Q: The target is an ABM domain-containing protein from Streptomycetaceae: MAIIITFELAGVGQAQYDEAVDRLTGGAGLNRPSDWPVRGLVLHAAGPTPDGGWHVTDVWESREAFEHFAAVLMPILQEVGIPTTPPLVCEAYNVVH

The starting antibody Fv, with its heavy chain (HC) and light chain (LC) each numbered sequentially, is: VH: QVQLQESGPGLVKPSETLSLTCTVSGFIVDDYNWHWVRQAPGKGLEWLGVIKYDGNTYYNTPFTSRLTISVDTSKNQFSLKLSSVTAADTAVYYCARVVAEVADHWGQGTLVTVSS VL: EIVLTQSPDFQSVTPKEKVTITCRASQSVGKSFHWYQQKPDQSPKLLIKHASNLASGIPSRFSGSGSGTDFTLTINSLEAEDAATYYCQQHDKGQSTFGQGTKLEIK

The two are predicted to dock like this:
Amino acid sequence: MAIIITFELAGVGQAQYDEAVDRLTGGAGLNRPSDWPVRGLVLHAAGPTPDGGWHVTDVWESREAFEHFAAVLMPILQEVGIPTTPPLVCEAYNVVH
Amino acid sequence: QVQLQESGPGLVKPSETLSLTCTVSGFIVDDYNWHWVRQAPGKGLEWLGVIKYDGNTYYNTPFTSRLTISVDTSKNQFSLKLSSVTAADTAVYYCARVVAEVADHWGQGTLVTVSS
Amino acid sequence: EIVLTQSPDFQSVTPKEKVTITCRASQSVGKSFHWYQQKPDQSPKLLIKHASNLASGIPSRFSGSGSGTDFTLTINSLEAEDAATYYCQQHDKGQSTFGQGTKLEIK
Repeated sequence: MAIIITFELAGVGQAQYDEAVDRLTGGAGLNRPSDWPVRGLVLHAAGPTPDGGWHVTDVWESREAFEHFAAVLMPILQEVGIPTTPPLVCEAYNVVH
Repeated sequence: QVQLQESGPGLVKPSETLSLTCTVSGFIVDDYNWHWVRQAPGKGLEWLGVIKYDGNTYYNTPFTSRLTISVDTSKNQFSLKLSSVTAADTAVYYCARVVAEVADHWGQGTLVTVSS
Repeated sequence: EIVLTQSPDFQSVTPKEKVTITCRASQSVGKSFHWYQQKPDQSPKLLIKHASNLASGIPSRFSGSGSGTDFTLTINSLEAEDAATYYCQQHDKGQSTFGQGTKLEIK
């Protein structure tokens, strides 16, 4: 079952986001889902929030796929200095893109 | 339990094709990227190439005309073929899983000798 | 092609000494740079990732530093089990290369 993952990252800016993406992709950047280190990403959207933080919304093919990615992601967030606040997780009732 | 196991003929004749398979357990082969790396006796590690889970491959420049890396999803395996081998291709061959640029799980390696 | 040059090729060391191994890249690789340890008759083992981050299960006596072209692996207070060959690795645009290796032996 596909899932929706939402990160609300207080105090995080583009430089920290870009560094995390760089480490996750080996410098290639995230231009398509297959640039991520593990399979299962359906959609990724990220940007600054009005309050000076950073927002990420992902859709993943399954909870299992996201859990595999999270195991890679968490150490990188710590390395970069991004808070490891748990994301909001929802079942994806409907996905259109 | 994550395991990678290389298999294939230990002896290959010059000018023939070296063919190896890496059997993956504990991971689904289609979910990750995979390296082949080799090490000639007494020498250092040499990166051969990677197959990404989107099907794209990247090969070390000297090998672009001779090397093919492929995936067999039904057997949970990925493979290496190196054509037109010479004695210089004698080495221990390793397969490895790649996540975020790093090879974090390695097979035990298999020696392939190229000899008449 | 990016060439990685390690120094020294070989070093005979005494336990409890501090050991420094260097690796120089022919072009900048930023922090797309890693260290591996290989003991005799064993597969390589990830040691340091992204220039400075210890891999899981690696003792804290290991550390890495550097960015761009000049990278250093440090073993603070060497132990007998650290006798091994050490390799640096870089990634750039889907390609990768290893350094030639540095062999450490215990006196």

A: All structures and binding outcomes here are computed, not measured.

Q: LC G30, in CDR-L1, has no steady contact with the target. If LC G30R is made, does binding suffer?

A: No, predicted binding improves greatly, and this mutant becomes the parent. The arginine forms a salt bridge with target D22, while LC K93 gains a backbone-to-backbone hydrogen bond with target G26 and rests against target G27. A long, positive side chain probably helps by reaching an acid that glycine cannot.

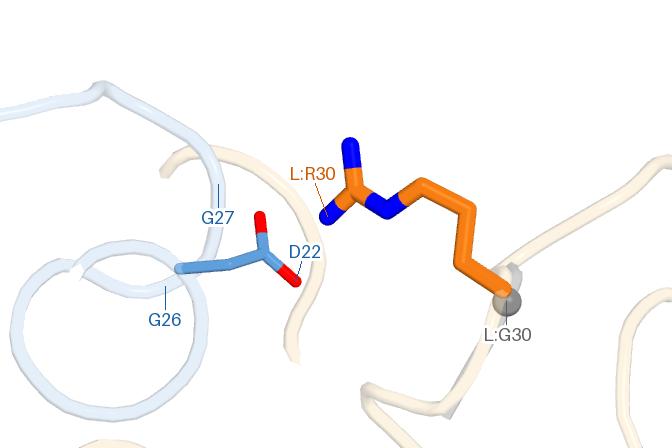
LC G30R is shown with the old residue in gray, the new one in orange, and target D22, G26 and G27 in blue. Throughout, dashed lines are the polar contacts of just the one model drawn; some don't hold up in repeat predictions, and the text doesn't count them.

Q: Next door, LC K31 sits near the like charge of target R23. Is LC K31R better, worse or the same as the parent?

A: It is predicted to be worse, so lysine stays. The arginine forms salt bridges with target E19 and D22, and LC S32 meets target G26, but LC K93 loses its contacts with target G26 and G27. That loss may outweigh the new charge pairs.

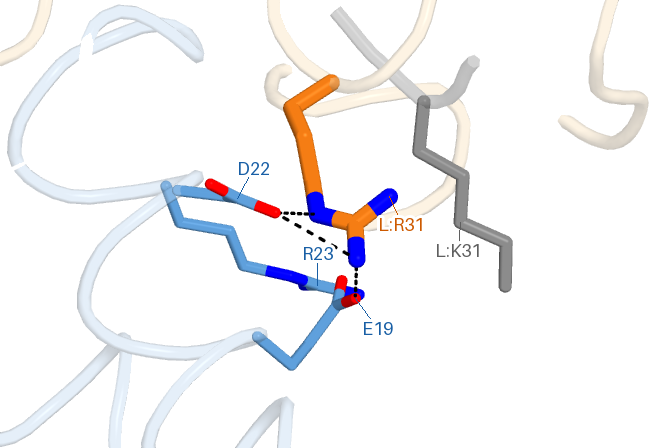
LC K31R is shown with target E19, D22 and R23.

Q: HC A100, in CDR-H3, lightly brushes target R23, L24, P37, V72 and I76. How does HC A100Q fare against the parent?

A: It fares far worse in the predictions, and alanine is kept. The mutant has no reliable modelled binding position, so its contacts are unknown. With so many target residues around it, the site probably lacks room for a longer, polar side chain.

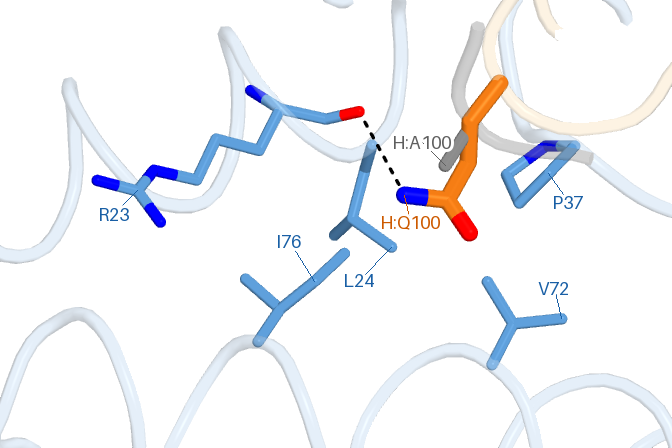
HC A100Q is shown with target R23, L24, P37, V72 and I76.

Q: HC Y53, in CDR-H2, hydrogen-bonds to the backbone of target P33, W36 and V38, and lies against target S34, W36, V38 and R39. Which way does HC Y53L shift affinity?

A: Predicted affinity drops sharply, so tyrosine stays. The mutant cannot be placed on the target with confidence. Leucine has neither the hydroxyl nor the flat ring, which together seem to anchor this stretch of the target.

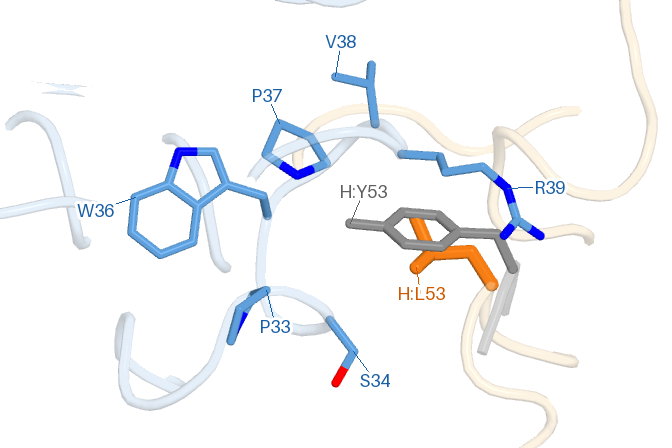
HC Y53L is shown with target P33, S34, W36, P37, V38 and R39.

Q: HC W34, in CDR-H1, makes no consistent target contact. Would binding suffer with HC W34F?

A: Yes, predicted binding suffers badly, and the parent stands. Phenylalanine makes no steady contact either, although hydrogen bonds appear from HC Y53 to the target S34 backbone and from LC N53 to target E79. The contacts do not explain the drop; the tryptophan may support the antibody's binding loops from within.

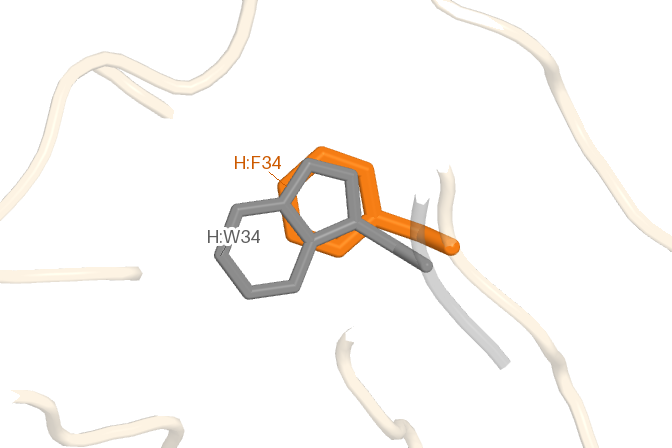
HC W34F is shown with no target residue close enough to draw.

Q: LC S32, in CDR-L1, also lacks a steady contact. Is LC S32N better than the parent, worse or the same?

A: It is predicted to be better, and becomes the parent. Asparagine hydrogen-bonds to target D22 and sits against target G26. Packing also appears between LC R30 and target D22, LC K31 and target R23, and HC E101 and target T25. The amide likely spans a gap that serine is too short to cross.

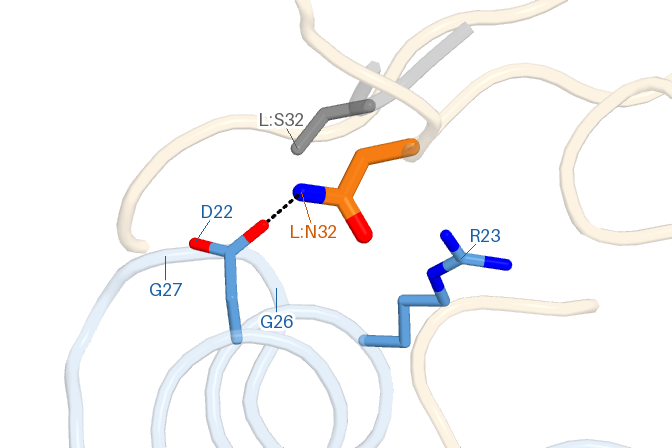
LC S32N is shown with target D22, R23, G26 and G27.

Q: In this parent, HC Y53 keeps its contacts and also hydrogen-bonds to the target S34 backbone. How does HC Y53T compare?

A: It is expected to bind worse, so tyrosine remains. Threonine touches only target R39, and the hydrogen bonds to the target backbone vanish. Taken with the leucine mutant, this suggests that neither a hydrophobic side chain nor a short hydroxyl-bearing one can replace tyrosine's shape and reach.

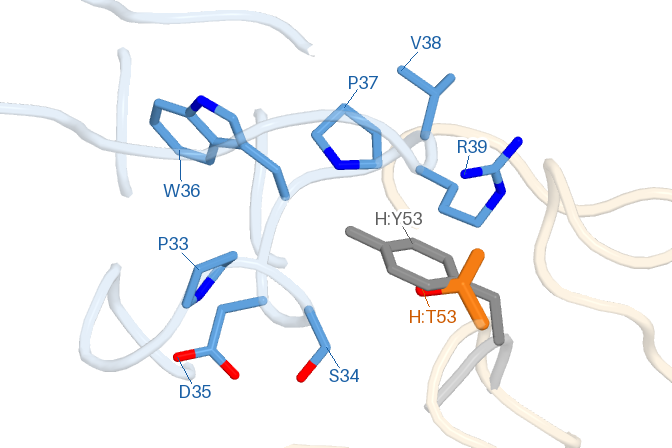
HC Y53T is shown with the target stretch from P33 to R39.

Q: LC D92, in CDR-L3, only grazes target G26. In which direction does LC D92Y move affinity?

A: Upward, by prediction, and the mutation is carried forward. Tyrosine lies against target G27, and LC S52 gains a hydrogen bond to target E79. However, HC E101 leaves target T25, and the charges of LC K31 and target R23 draw close again. Glycine leaves the target backbone exposed, which plausibly suits a flat ring.

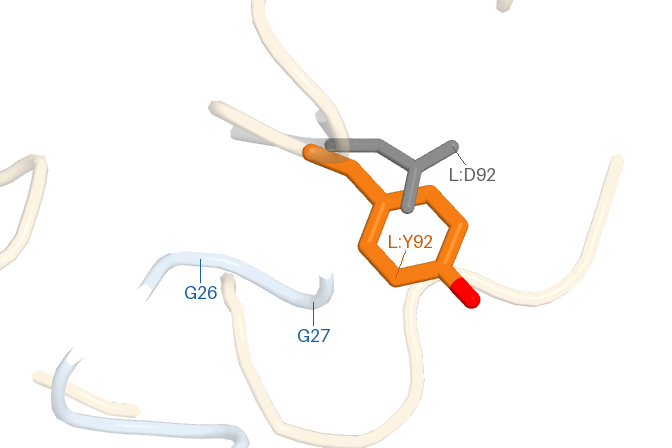
LC D92Y is shown with target G26 and G27.

Q: HC N56, in CDR-H2, has no stable partner on the target. Does HC N56E hurt binding?

A: No, predicted binding holds about steady, and the parent is kept. A salt bridge appears between HC K52 and target D35, but the glutamate itself finds no partner, which may be why it matters little.

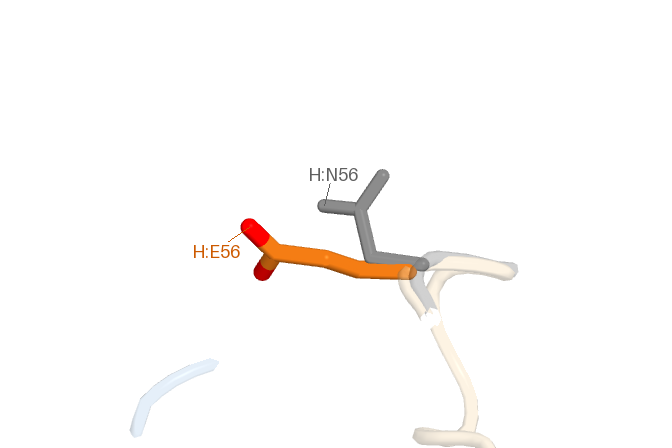
HC N56E is shown with no target residue near enough to include.

Q: HC D30, in CDR-H1, hydrogen-bonds through its backbone to target R39. Is HC D30S better, worse or the same?

A: About the same in the predictions, so aspartate stays. Serine only skims target R39, and the HC Y53 backbone loses its hydrogen bond to that arginine too. These particular bonds appear to contribute little.

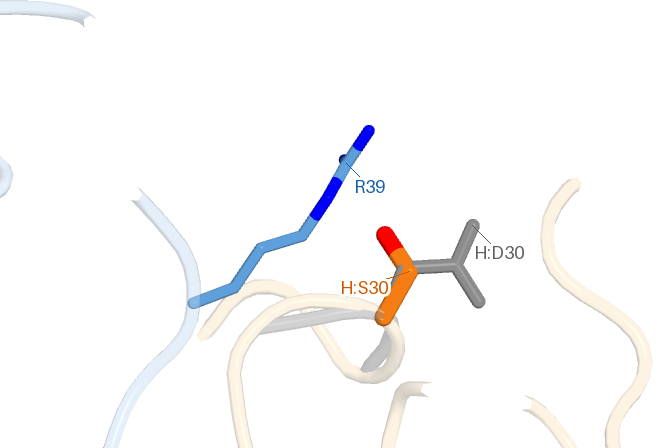
HC D30S is shown with target R39.

Q: LC H50, in CDR-L2, hydrogen-bonds to the target R23 backbone and presses against target R23 and I76. How does LC H50W fare?

A: Its modelled binding is worse, and histidine is retained. Tryptophan makes the same contacts, so they do not account for the result. Its larger ring may fit less comfortably against these helical residues.

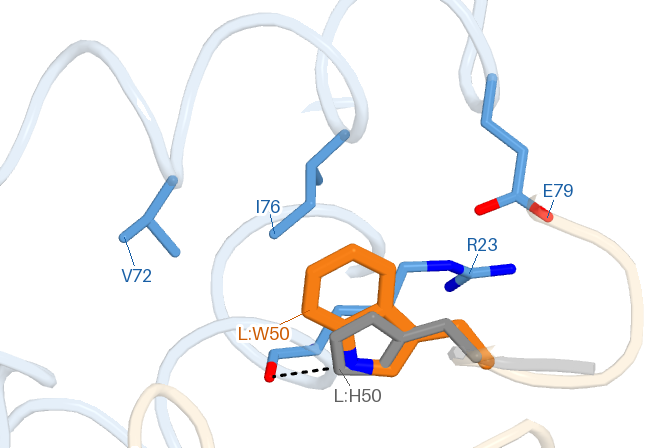
LC H50W is shown with target R23, V72, I76 and E79.

Q: HC D31, in CDR-H1, holds target R39 by a salt bridge and a backbone-to-backbone hydrogen bond. Which way does affinity go with HC D31Y?

A: Neither way; predicted affinity is about unchanged, and the parent stands. Tyrosine keeps the backbone bond and trades the salt bridge for packing against target R39 and H68. HC Y32 also leans on target H68, while HC Y53 gains a hydrogen bond to the target S34 backbone and loses its own backbone's bond to target R39. The gains and losses may cancel.

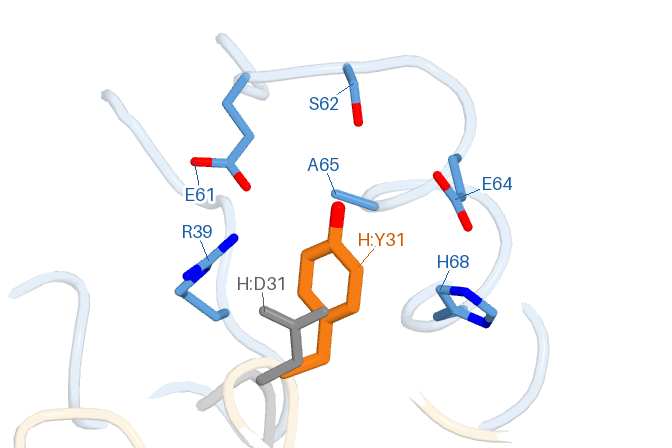
HC D31Y is shown with target R39, E61, S62, E64, A65 and H68.

Q: Its neighbor HC Y32 rests on target V38 and hydrogen-bonds to target H68. Would HC Y32W weaken binding?

A: No, binding is expected to stay about level, and tyrosine is kept. Tryptophan packs against both target residues. HC Y53 gains a bond to the target S34 backbone and contact with target W36, but loses its backbone bond to target R39. Either aromatic ring seems able to cover this patch.

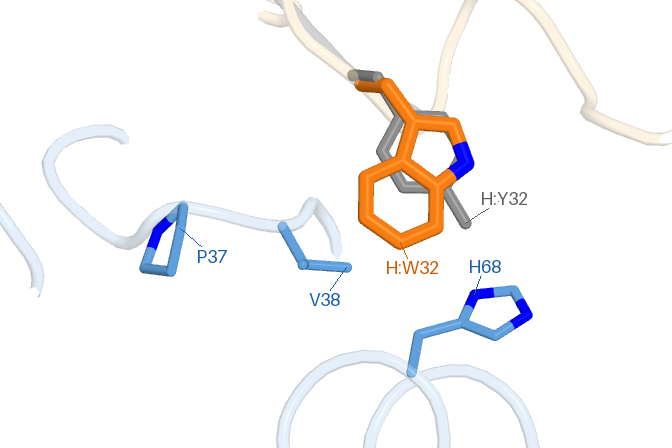
HC Y32W is shown with target P37, V38 and H68.

Q: HC E101, in CDR-H3, sits against target G26. Is HC E101S better, worse or the same as the parent?

A: It is predicted to be better, and becomes the parent. Serine hardly reaches target G26, and HC Y32 loses its hydrogen bond to target H68, so the contacts offer no explanation. One possibility is that partly burying an unpaired glutamate costs more than its packing returns.

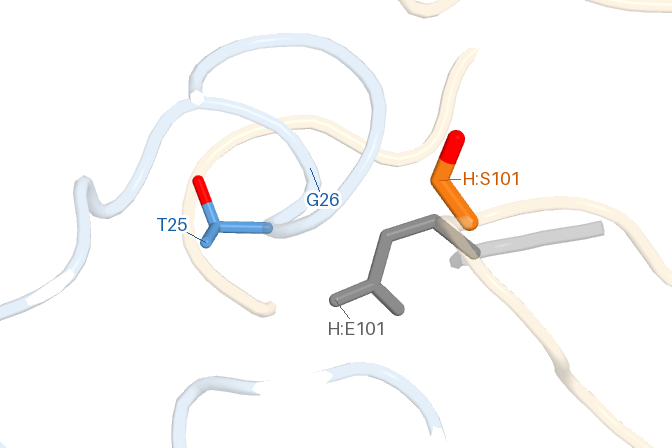
HC E101S is shown with target T25 and G26.

Q: HC V98, also in CDR-H3, makes glancing contact with target P37. How does HC V98F compare with the parent?

A: It fares about equally in the predictions, so valine stays. Phenylalanine finds no steady contact, suggesting that its extra bulk goes unused. Elsewhere, LC R30 gains a salt bridge with target E19, and LC H50 loses its hydrogen bond to the target R23 backbone.

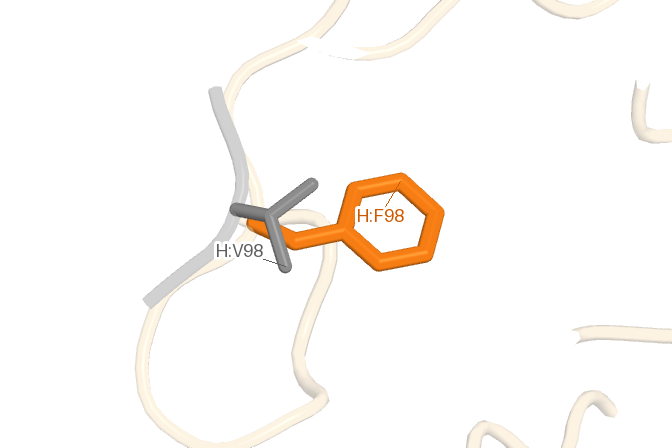
HC V98F is shown with no target residue close enough to appear.

Q: Which design ranks highest overall?

A: The one carrying LC G30R + LC S32N + LC D92Y + HC E101S. It is predicted to bind far better than the start, with a confidently modelled interface: VH: QVQLQESGPGLVKPSETLSLTCTVSGFIVDDYNWHWVRQAPGKGLEWLGVIKYDGNTYYNTPFTSRLTISVDTSKNQFSLKLSSVTAADTAVYYCARVVASVADHWGQGTLVTVSS VL: EIVLTQSPDFQSVTPKEKVTITCRASQSVRKNFHWYQQKPDQSPKLLIKHASNLASGIPSRFSGSGSGTDFTLTINSLEAEDAATYYCQQHYKGQSTFGQGTKLEIK

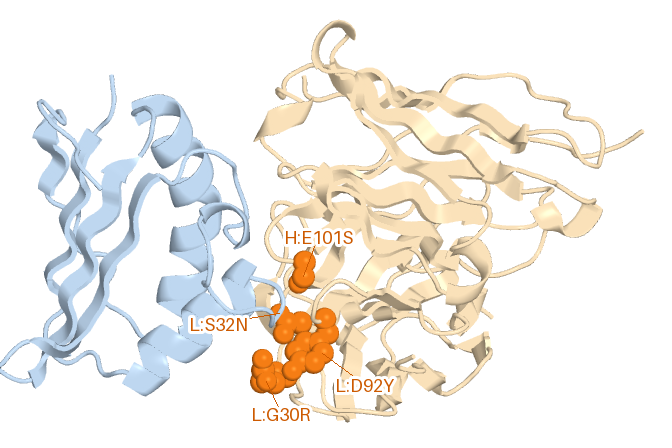
The final complex is shown with the target in pale blue, the binder in pale orange, and side chains that differ from the start as orange spheres.

Q: What does this target want from a binder?

A: The predictions favor a long positive side chain at LC 30 and an amide at LC 32, both engaging target D22. They also favor an aromatic ring at LC 92 against target G27, beside the backbone bond from LC K93 to target G26. On the heavy chain, they favor tyrosine at HC 53 for the target's P33 to R39 stretch, a small residue at HC 100 against target L24, and a small, neutral one at HC 101. HC 30, 31, 32, 56 and 98 each tolerate the one substitution tried.

They disfavor leucine or threonine at HC 53, glutamine at HC 100, tryptophan at LC 50, and arginine at LC 31 despite its added salt bridges. They also favor keeping HC W34, even though it makes no steady contact with the target.